Nanobody variants against a bacterial DUF86 domain-containing protein

Target, a bacterial DUF86 domain-containing protein: MYDKDILNLKSALNALNKIINYFSGYDNADGFYHNQRDFNASMMNFIVIGEMVSRLSDGTVDKYKNVDWYKIRGFRNIIAHNYFGIDAEEVWDIIQNHLPELQIELQKMITSKECVSEESSELDRWR

Starting nanobody, numbered sequentially rather than by an antibody scheme: QVQLVESGGGLVQAGGSLRLSCAASGNIYKIIAMGWYRQTPGSQRELVATIYNTKNGFAGNTNYVDSVKGRFTISGDNAKNTVYLQMSSLKPEDTAVYYCNLQLFNDPVDDVDYYWGQGTQVTVSS

Backbone model:
């Protein structure tokens, strides 16, 4: 049985992977930015990541301190409130240099929580 | 069905060079990226380098962790579904198991499938 944090983490990872897929087709920030379909779809998925992260329990946020939760939520707020001021090179840098690290961290969190859930299920079988 | 074959690891003195390779085979539909990660005992697996499969193939869309910039170069050969990591000016802190990573886009479900190699040991002696 998955807890709500696992589902929200998986949804965040799915949104992150869509951003990577859209981004991967371009050689530079200008090409990516000028494809409004792919760029806008990527920005929407950043909002999804921020929303899923905001739904995580305090226990999960406190346990996984390697993730800069504040920056994730802050970037979502910039997109939601200052969309036309977004810097294409800054977005490119975030995707290229920071999303791969977040991807690994999300995978580890999901795996760790599934292991704990699996152990609980084995104990329940003994009861 | 998808397999990753790594090679090129080994023992080298500080200041030396190694070249890792990773060939992907099997049901390869759409490669998003290939890359190299490394891990030491008791530590988390860390990204080393990624190369993205753009419309121009394994070309200039690359990313490196800061500690290897200027020393490591990732490259790829689309015809062979193979990526390479040229490691130069090796330091003892580069000692780790290096894992190849493959990201495939699964179009029907709009998702990414991840594959990992078994790892190859790189040991840099002082």
């Amino acid at each position: 049985m998955y807890d709500k944090d696992i589902l929200n983490l998986k949804s965040a990872l799915n949104a992150l992977n869509k951003i990577i897929n859209y981004f991967s087709g371009y050689d530079n920030a200008d090409g990516f930015y000028h494809n409004q379909r792919d760029f806008n779809a990527s920005m929407m998925n950043f909002i999804v990541i921020g929303e899923m992260v905001s739904r995580l329990s305090d226990g999960t946020v406190d346990k996984y301190k390697n993730v800069d939760w504040y920056k994730i939520r802050g970037f979502r707020n910039i997109i939601a409130h200052n969309y036309f001021g977004i810097d294409a090179e800054e977005v490119w840098d975030i995707i290229q240099n920071h999303l791969p690290e977040l991807q690994i961290e999300l995978q580890k969190m999901i795996t760790s929580k599934e292991c704990v859930s699996e152990e609980s299920s084995e104990l329940d079988r003994w009861r | 069905q998808v397999q990753l074959v790594e090679s090129g690891g080994g023992l080298v003195q500080a200041g030396g060079s190694l070249r890792l390779s990773c060939a992907a085979s099997g049901n390869i539909y759409k490669i998003i990226a290939m890359g190299w990660y490394r891990q030491t005992p008791g530590s988390q697996r860390e990204l080393v380098a990624t190369i993205y499969n753009t419309k121009n193939g394994f070309a200039g869309n690359t990313n490196y962790v800061d500690s290897v910039k200027g020393r490591f170069t990732i490259s790829g050969d689309n015809a062979k579904n193979t990526v390479y990591l040229q490691m130069s000016s090796l330091k003892p802190e580069d000692t780790a198991v290096y894992y190849c990573n493959l990201q495939l886009f699964n179009d029907p479900v709009d998702d990414v499938d991840y594959y990992w190699g078994q790892g190859t040991q790189v040991t840099v002696s002082s």

All structures and changes in binding described here are computed predictions, not measurements.

1. Asn56Glu has a negative predicted effect relative to the starting design, which is the first baseline. Binder Asn56, in CDR2, hydrogen-bonds to Asp27 in a target loop, whereas the variant cannot be placed reliably on the target. A likely cause is that glutamate replaces a neutral hydrogen-bond donor with a negative charge beside an acidic residue. The edit is dropped.

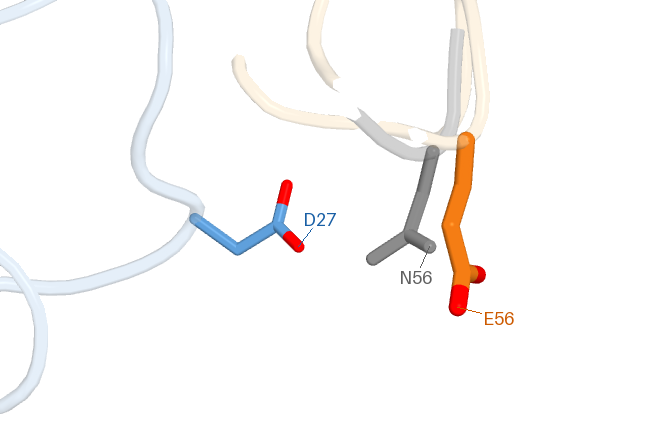
Asn56Glu near target Asp27, with the variant laid onto the earlier pose; in the close-ups, the old side chain is gray, the new one orange and target residues blue. Throughout, dashed lines are the polar contacts of just the one model drawn; the description keeps to bonds found in a majority of the models.

2. Asp110Ala gives a predicted loss. In the baseline, this CDR3 aspartate forms a salt bridge with Lys18 on a target helix. Alanine cannot pair with that charge, but the variant's binding mode is too uncertain to show whether this is the cause. The baseline is unchanged.

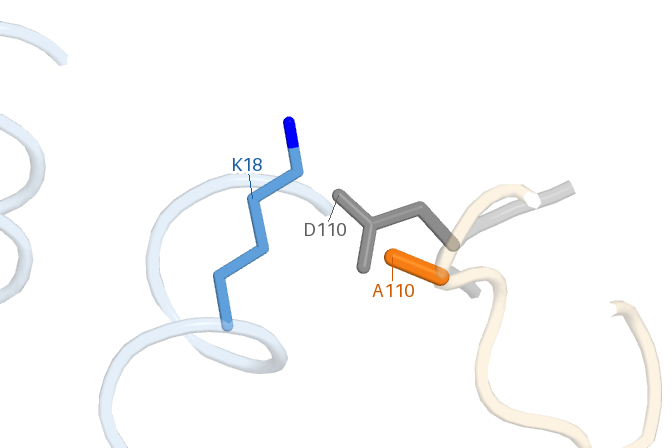
Asp110Ala, shown with target Lys18.

3. Tyr114Met produces a large predicted gain. The CDR3 tyrosine hydrogen-bonds to target Asn17 and Gln103 and rests against the latter. Methionine gives up those hydrogen bonds, stays against target Gln103 and reaches target Ile104, which the binder's framework Trp116 now also contacts. A flexible, nonpolar side chain probably fits this helical surface better than a rigid ring and lets its neighbor settle against the isoleucine. The variant becomes the baseline.

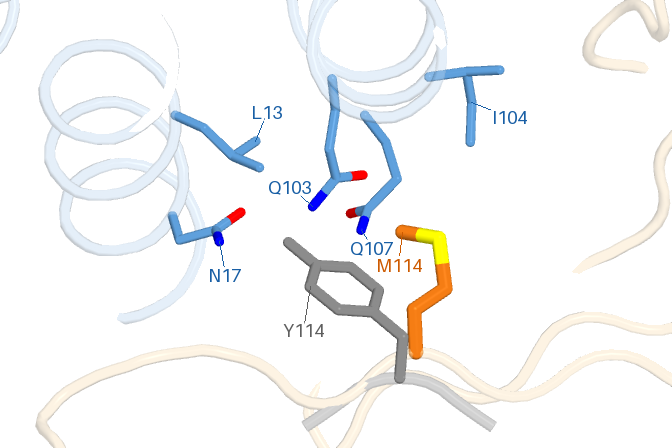
Tyr114Met, shown with target Leu13, Asn17, Gln103, Ile104 and Gln107.

4. Thr54Lys makes a much poorer predicted binder. Thr54, in CDR2, lies along the target loop formed by Gly25, Tyr26 and Asp27 and hydrogen-bonds to Asp27. With lysine, no dependable arrangement of the complex emerges. Although a positive charge might seem to suit Asp27, the long side chain probably cannot reproduce the close fit of a short, hydroxyl-bearing one. Threonine stays.

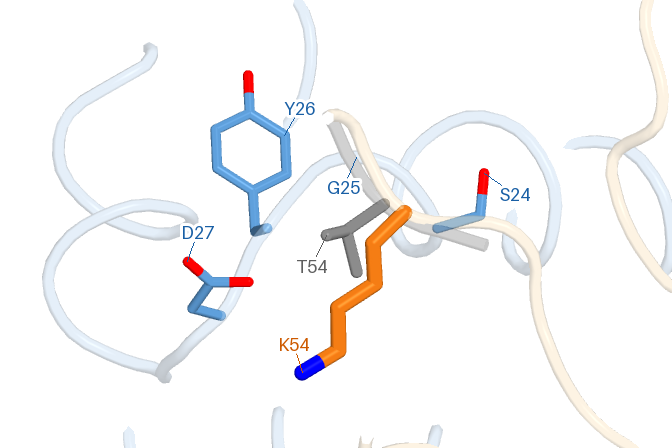
Thr54Lys, shown with target Ser24, Gly25, Tyr26 and Asp27.

5. Tyr52Ile results in a large predicted loss. The CDR2 tyrosine sits against target Phe23 and Ser24, and the variant's position on the target is unresolved. Isoleucine is hydrophobic but shorter and branched, so the result suggests that this site needs the reach and flat face of an aromatic ring. The edit is not kept.

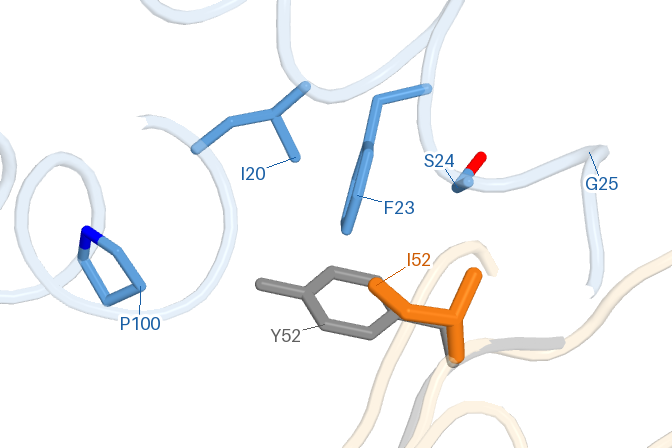
Tyr52Ile laid onto the earlier pose, with target Ile20, Phe23, Ser24, Gly25 and Pro100.

6. For Phe105Trp, the predicted effect is positive. Phenylalanine at this CDR3 position contacts only target Asn21, while tryptophan extends across Asn17, Lys18 and Asn21. Elsewhere, binder Gln44 gains contact with target Lys108, and binder Lys55 with target Gly25. The larger ring plausibly helps by covering adjacent turns of the helix, where amide groups and the hydrocarbon part of a lysine can lie against an aromatic face. This variant is the new baseline.

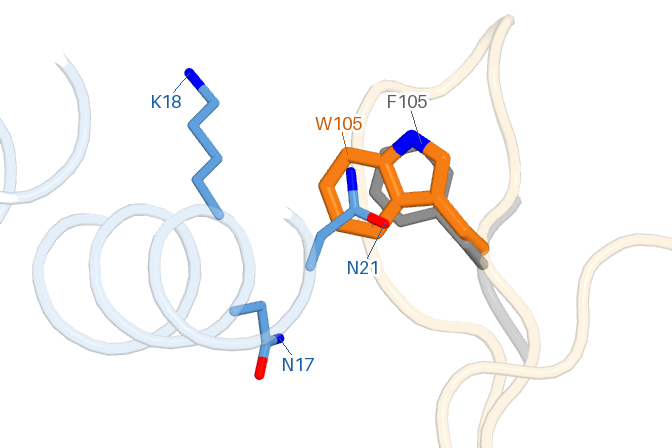
Phe105Trp, shown with target Asn17, Lys18 and Asn21.

7. Asp110Gly leaves predicted binding about the same. The salt bridge to target Lys18 disappears, but the backbone hydrogen bond from binder position 110 to target Asn14 survives. Binder Lys55, Trp105 and Met114 also lose contact with target Gly25, Asn17 and Ile104, respectively, at no clear cost. The salt bridge thus appears dispensable in this baseline, and the contacts do not explain why alanine fares worse in the starting design. Asp110 is retained.

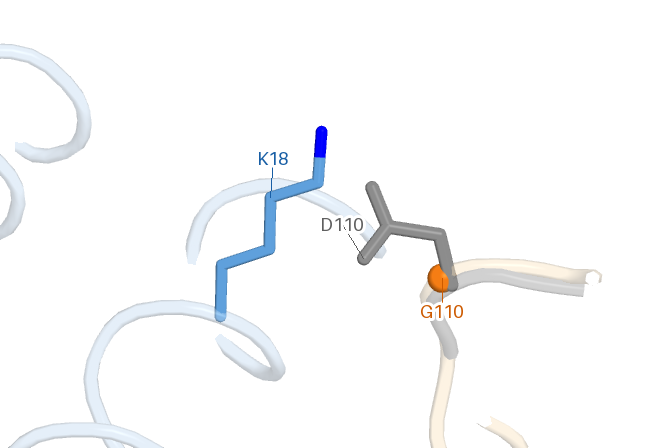
Asp110Gly, shown with target Lys18.

8. Asn56Lys + Met114His is neutral in its predicted effect. Lys56 still touches target Asp27 but lacks the asparagine's hydrogen bond. His114 leaves target Gln103 and Ile104 for Trp126, near the target's C-terminus, which binder Trp116 also meets. In the framework, Leu47 gains contact with target Glu101, and Asn63 shifts its packing from target Gln96 to Pro100. Gains and losses may cancel, but the two edits cannot be assessed separately. Neither is carried forward.

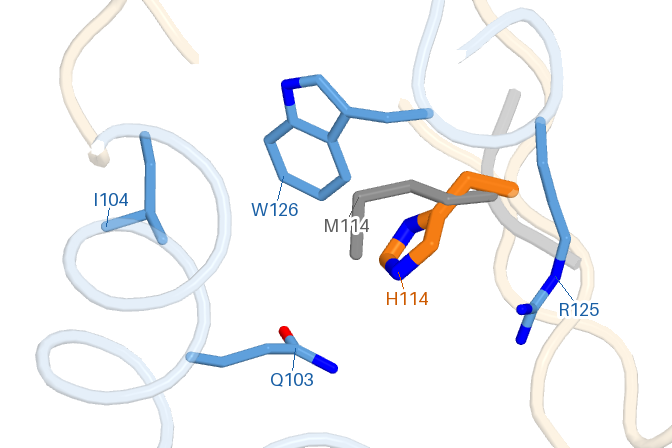
Met114His, shown with target Gln103, Ile104, Arg125 and Trp126.

9. Ile32Ser + Trp105Tyr is a poorer predicted binder, and it docks differently. In the baseline, both Ile32, in CDR1, and Trp105 lie against target Asn21. Ser32 instead contacts and hydrogen-bonds to target Asn17, while Tyr105 keeps contact with Asn17 and Lys18 and hydrogen-bonds to the Asn17 backbone. Neither smaller, more polar residue covers Asn21. The new hydrogen bonds seemingly fail to make up for the lost packing, although the paired edits and altered pose prevent assigning the loss to one position. The baseline stands.

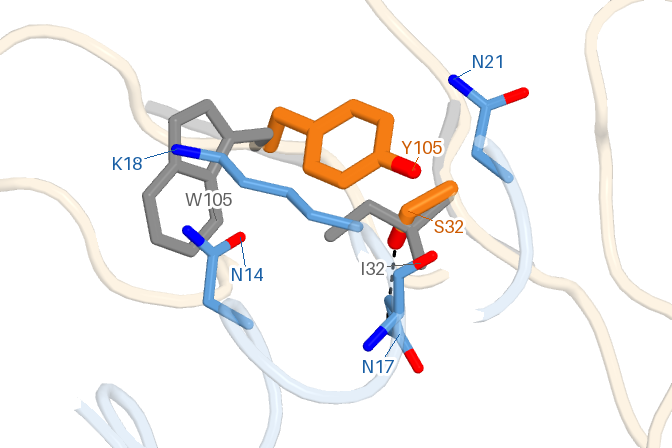
Trp105Tyr and Ile32Ser with target Asn14, Asn17, Lys18 and Asn21, the old binder laid onto the new pose.

10. Thr54Lys, now made on the baseline containing Trp105, again has a negative predicted effect. This time the complex can be interpreted: lysine only grazes target Ser24, Tyr26 and Asp27, and the threonine's hydrogen bond to Asp27 is gone. Binder Lys55 loses its backbone hydrogen bond to target Gly25, and binder Asn61 loses contact with target Trp92. Binder Tyr52 moves from target Ser24 toward Ile20 and the Ile95 backbone, and binder Leu47 gains target Glu101. These shifts suggest that lysine loosens the fit of CDR2 against the target loop, so the edit is again discarded.

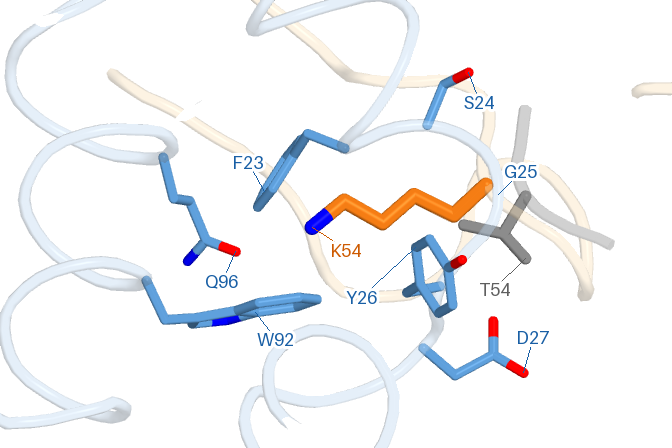
Thr54Lys, shown with target Phe23, Ser24, Gly25, Tyr26, Asp27, Trp92 and Gln96.

11. Ile32Val + Tyr52Thr brings a predicted loss. Val32 contacts target Ile20 in place of Asn21, and Thr52 still meets target Phe23 and Ser24. Binder Asp111 gains contact with target Asn14, but Thr54, Lys55 and Asn63 lose packing against target Asp27, Gly25 and Gln96, respectively. Both edits shrink a side chain and may leave the interface less well filled. That reading agrees with Tyr52Ile, though this pair does not isolate position 52. Neither edit is kept.

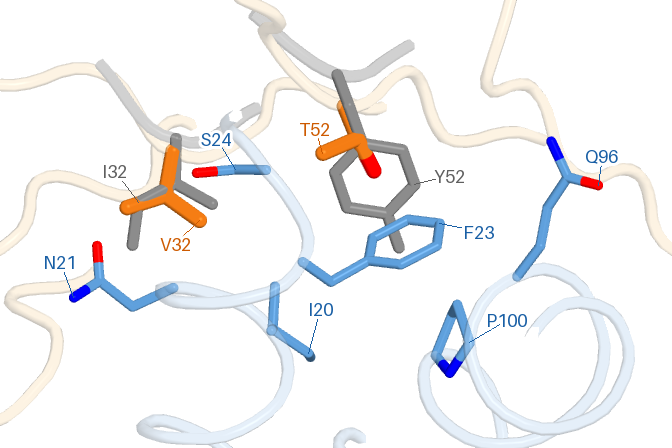
Tyr52Thr and Ile32Val, shown with target Ile20, Asn21, Phe23, Ser24, Gln96 and Pro100.

12. With Ile32Glu, the predicted effect is strongly negative. The isoleucine rests against target Asn21, whereas the glutamate variant has no trustworthy placement. Partly burying a carboxylate beside uncharged target residues such as Ile20 and Asn21 is probably costly. Together with the serine and valine variants, this points to a preference for a sizeable nonpolar side chain at position 32. Isoleucine remains.

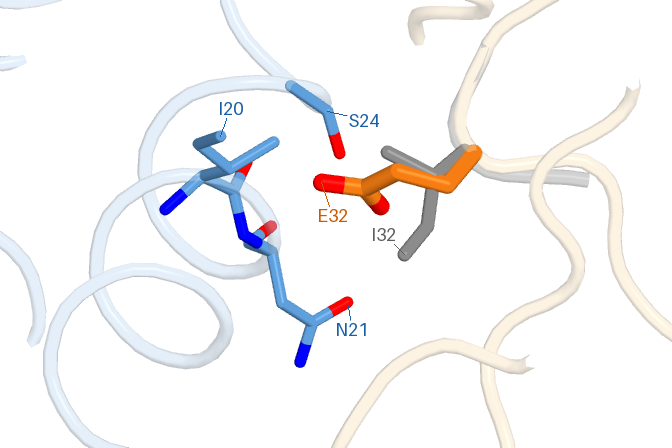
Ile32Glu laid onto the earlier pose, with target Ile20, Asn21 and Ser24.

13. Tyr52Phe + Pro108Glu is a better predicted binder. Phe52 keeps the contact with target Phe23, leaves Ser24, and reaches Ile20, Gln96 and Pro100, so that it spans two helices. Binder position 108, in CDR3, makes no persistent target contact as either proline or glutamate. Binder Ile32 gains target Ile20 and binder Leu47 gains target Glu101, while Asn61 loses its links to target Tyr26 and Trp92 and Asn63 its packing against target Gln96. Removing the hydroxyl may let the ring settle into a largely nonpolar groove, but an indirect effect of Glu108 on the CDR3 loop cannot be excluded. Both edits enter the baseline.

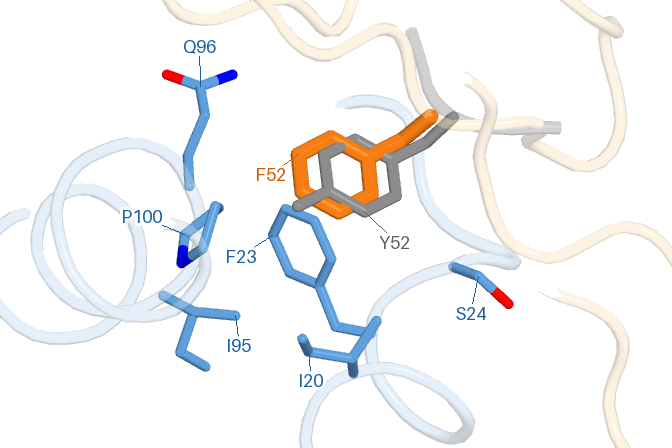
Tyr52Phe, shown with target Ile20, Phe23, Ser24, Ile95, Gln96 and Pro100.

14. Phe52Ile + Gln103Asp causes a large predicted loss. Ile52 touches target Phe23 and Ser24 but no longer reaches Ile20, Gln96 or Pro100, and binder Asn61 loses its hydrogen bond to target Gln96. The binder's new Asp103, in CDR3, hydrogen-bonds to the target's Gln103 just as the glutamine does. A restored salt bridge between binder Asp110 and target Lys18 and a new contact between binder Ile32 and target Ser24 do not compensate. Loss of the ring is the likelier cause, since isoleucine alone is also unfavorable in variant 5, but the added charge at position 103 may contribute. The baseline is retained.

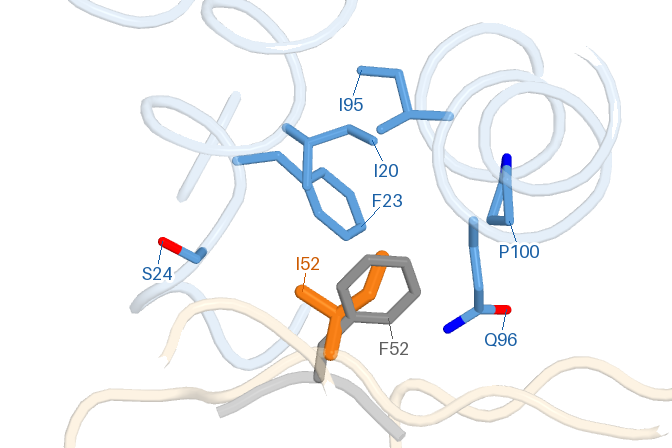
Phe52Ile, shown with target Ile20, Phe23, Ser24, Ile95, Gln96 and Pro100.

15. Asp110Leu makes no clear difference to predicted binding. In this baseline, Asp110 engages the target only through a backbone hydrogen bond to Asn14, and leucine preserves it. Binder Asn61 regains its hydrogen bond to the target Tyr26 backbone, while binder Phe52 loses contact with target Gln96. As with glycine, the side chain seems to matter little once the main chain is in place. The edit is not adopted.

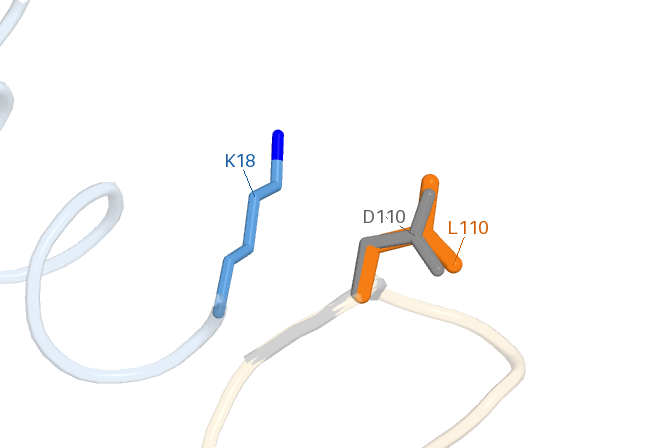
Asp110Leu, shown with target Lys18.

16. Val112Ile yields neither a predicted gain nor a loss. Both residues at this CDR3 position lie against target Asn17, and the extra carbon finds no new partner. Binder Asn61 again bonds to the target Tyr26 backbone, while Ile32 and Phe52 lose contact with target Ile20 and Gln96, respectively. The site appears to accept either branched, nonpolar residue, and valine stays.

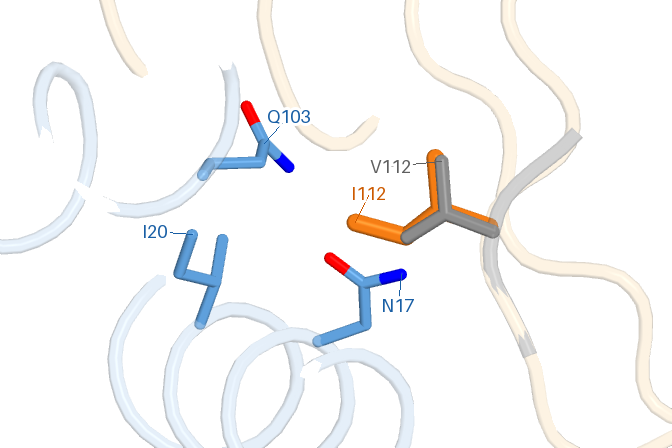
Val112Ile, shown with target Asn17, Ile20 and Gln103.

The best design is variant 13, which carries Tyr52Phe + Phe105Trp + Pro108Glu + Tyr114Met. It is a much better predicted binder than the starting nanobody, and its interface is modelled with confidence.

Final nanobody: QVQLVESGGGLVQAGGSLRLSCAASGNIYKIIAMGWYRQTPGSQRELVATIFNTKNGFAGNTNYVDSVKGRFTISGDNAKNTVYLQMSSLKPEDTAVYYCNLQLWNDEVDDVDMYWGQGTQVTVSS

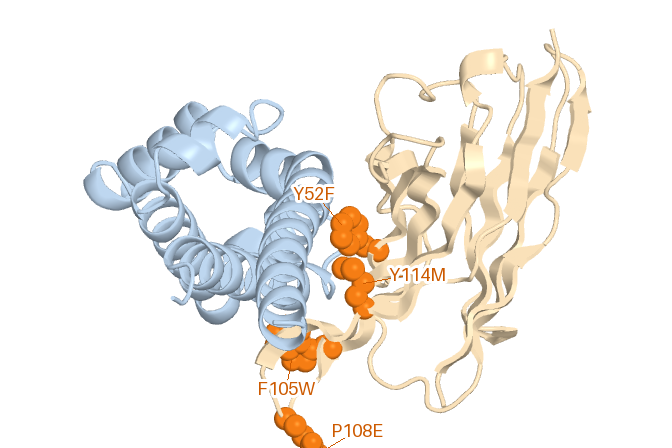
The whole final complex, with the target in pale blue, the binder in pale orange and the side chains that differ from the start as orange spheres.

Against this target, the predictions favor close, largely nonpolar coverage of two helices. Binder position 52 calls for an aromatic ring, with phenylalanine in the best design lying among target Ile20, Phe23, Gln96 and Pro100. Isoleucine at position 32 covers target Ile20 and Asn21, and a broad tryptophan at 105 spans target Asn17, Lys18 and Asn21. At position 114, flexible methionine against target Gln103 is strongly preferred to tyrosine, despite the hydrogen bonds it forfeits. The framework extends this surface, with Tyr37 and Trp116 on target Ile104, Leu47 on Pro100 and Glu101, and Asn61 and Asn63 hydrogen-bonded to Gln96.

At the target loop from Gly25 to Asp27, the predictions favor short, neutral hydrogen-bonding residues, as in binder Thr54 and Asn56. In the later designs, position 110 contributes mainly through its backbone and tolerates glycine or leucine, while 112 accepts valine or isoleucine. The changes to avoid are a smaller, nonaromatic residue at 52, glutamate at 32 or 56, and lysine at 54, even though target Asp27 offers an opposite charge nearby.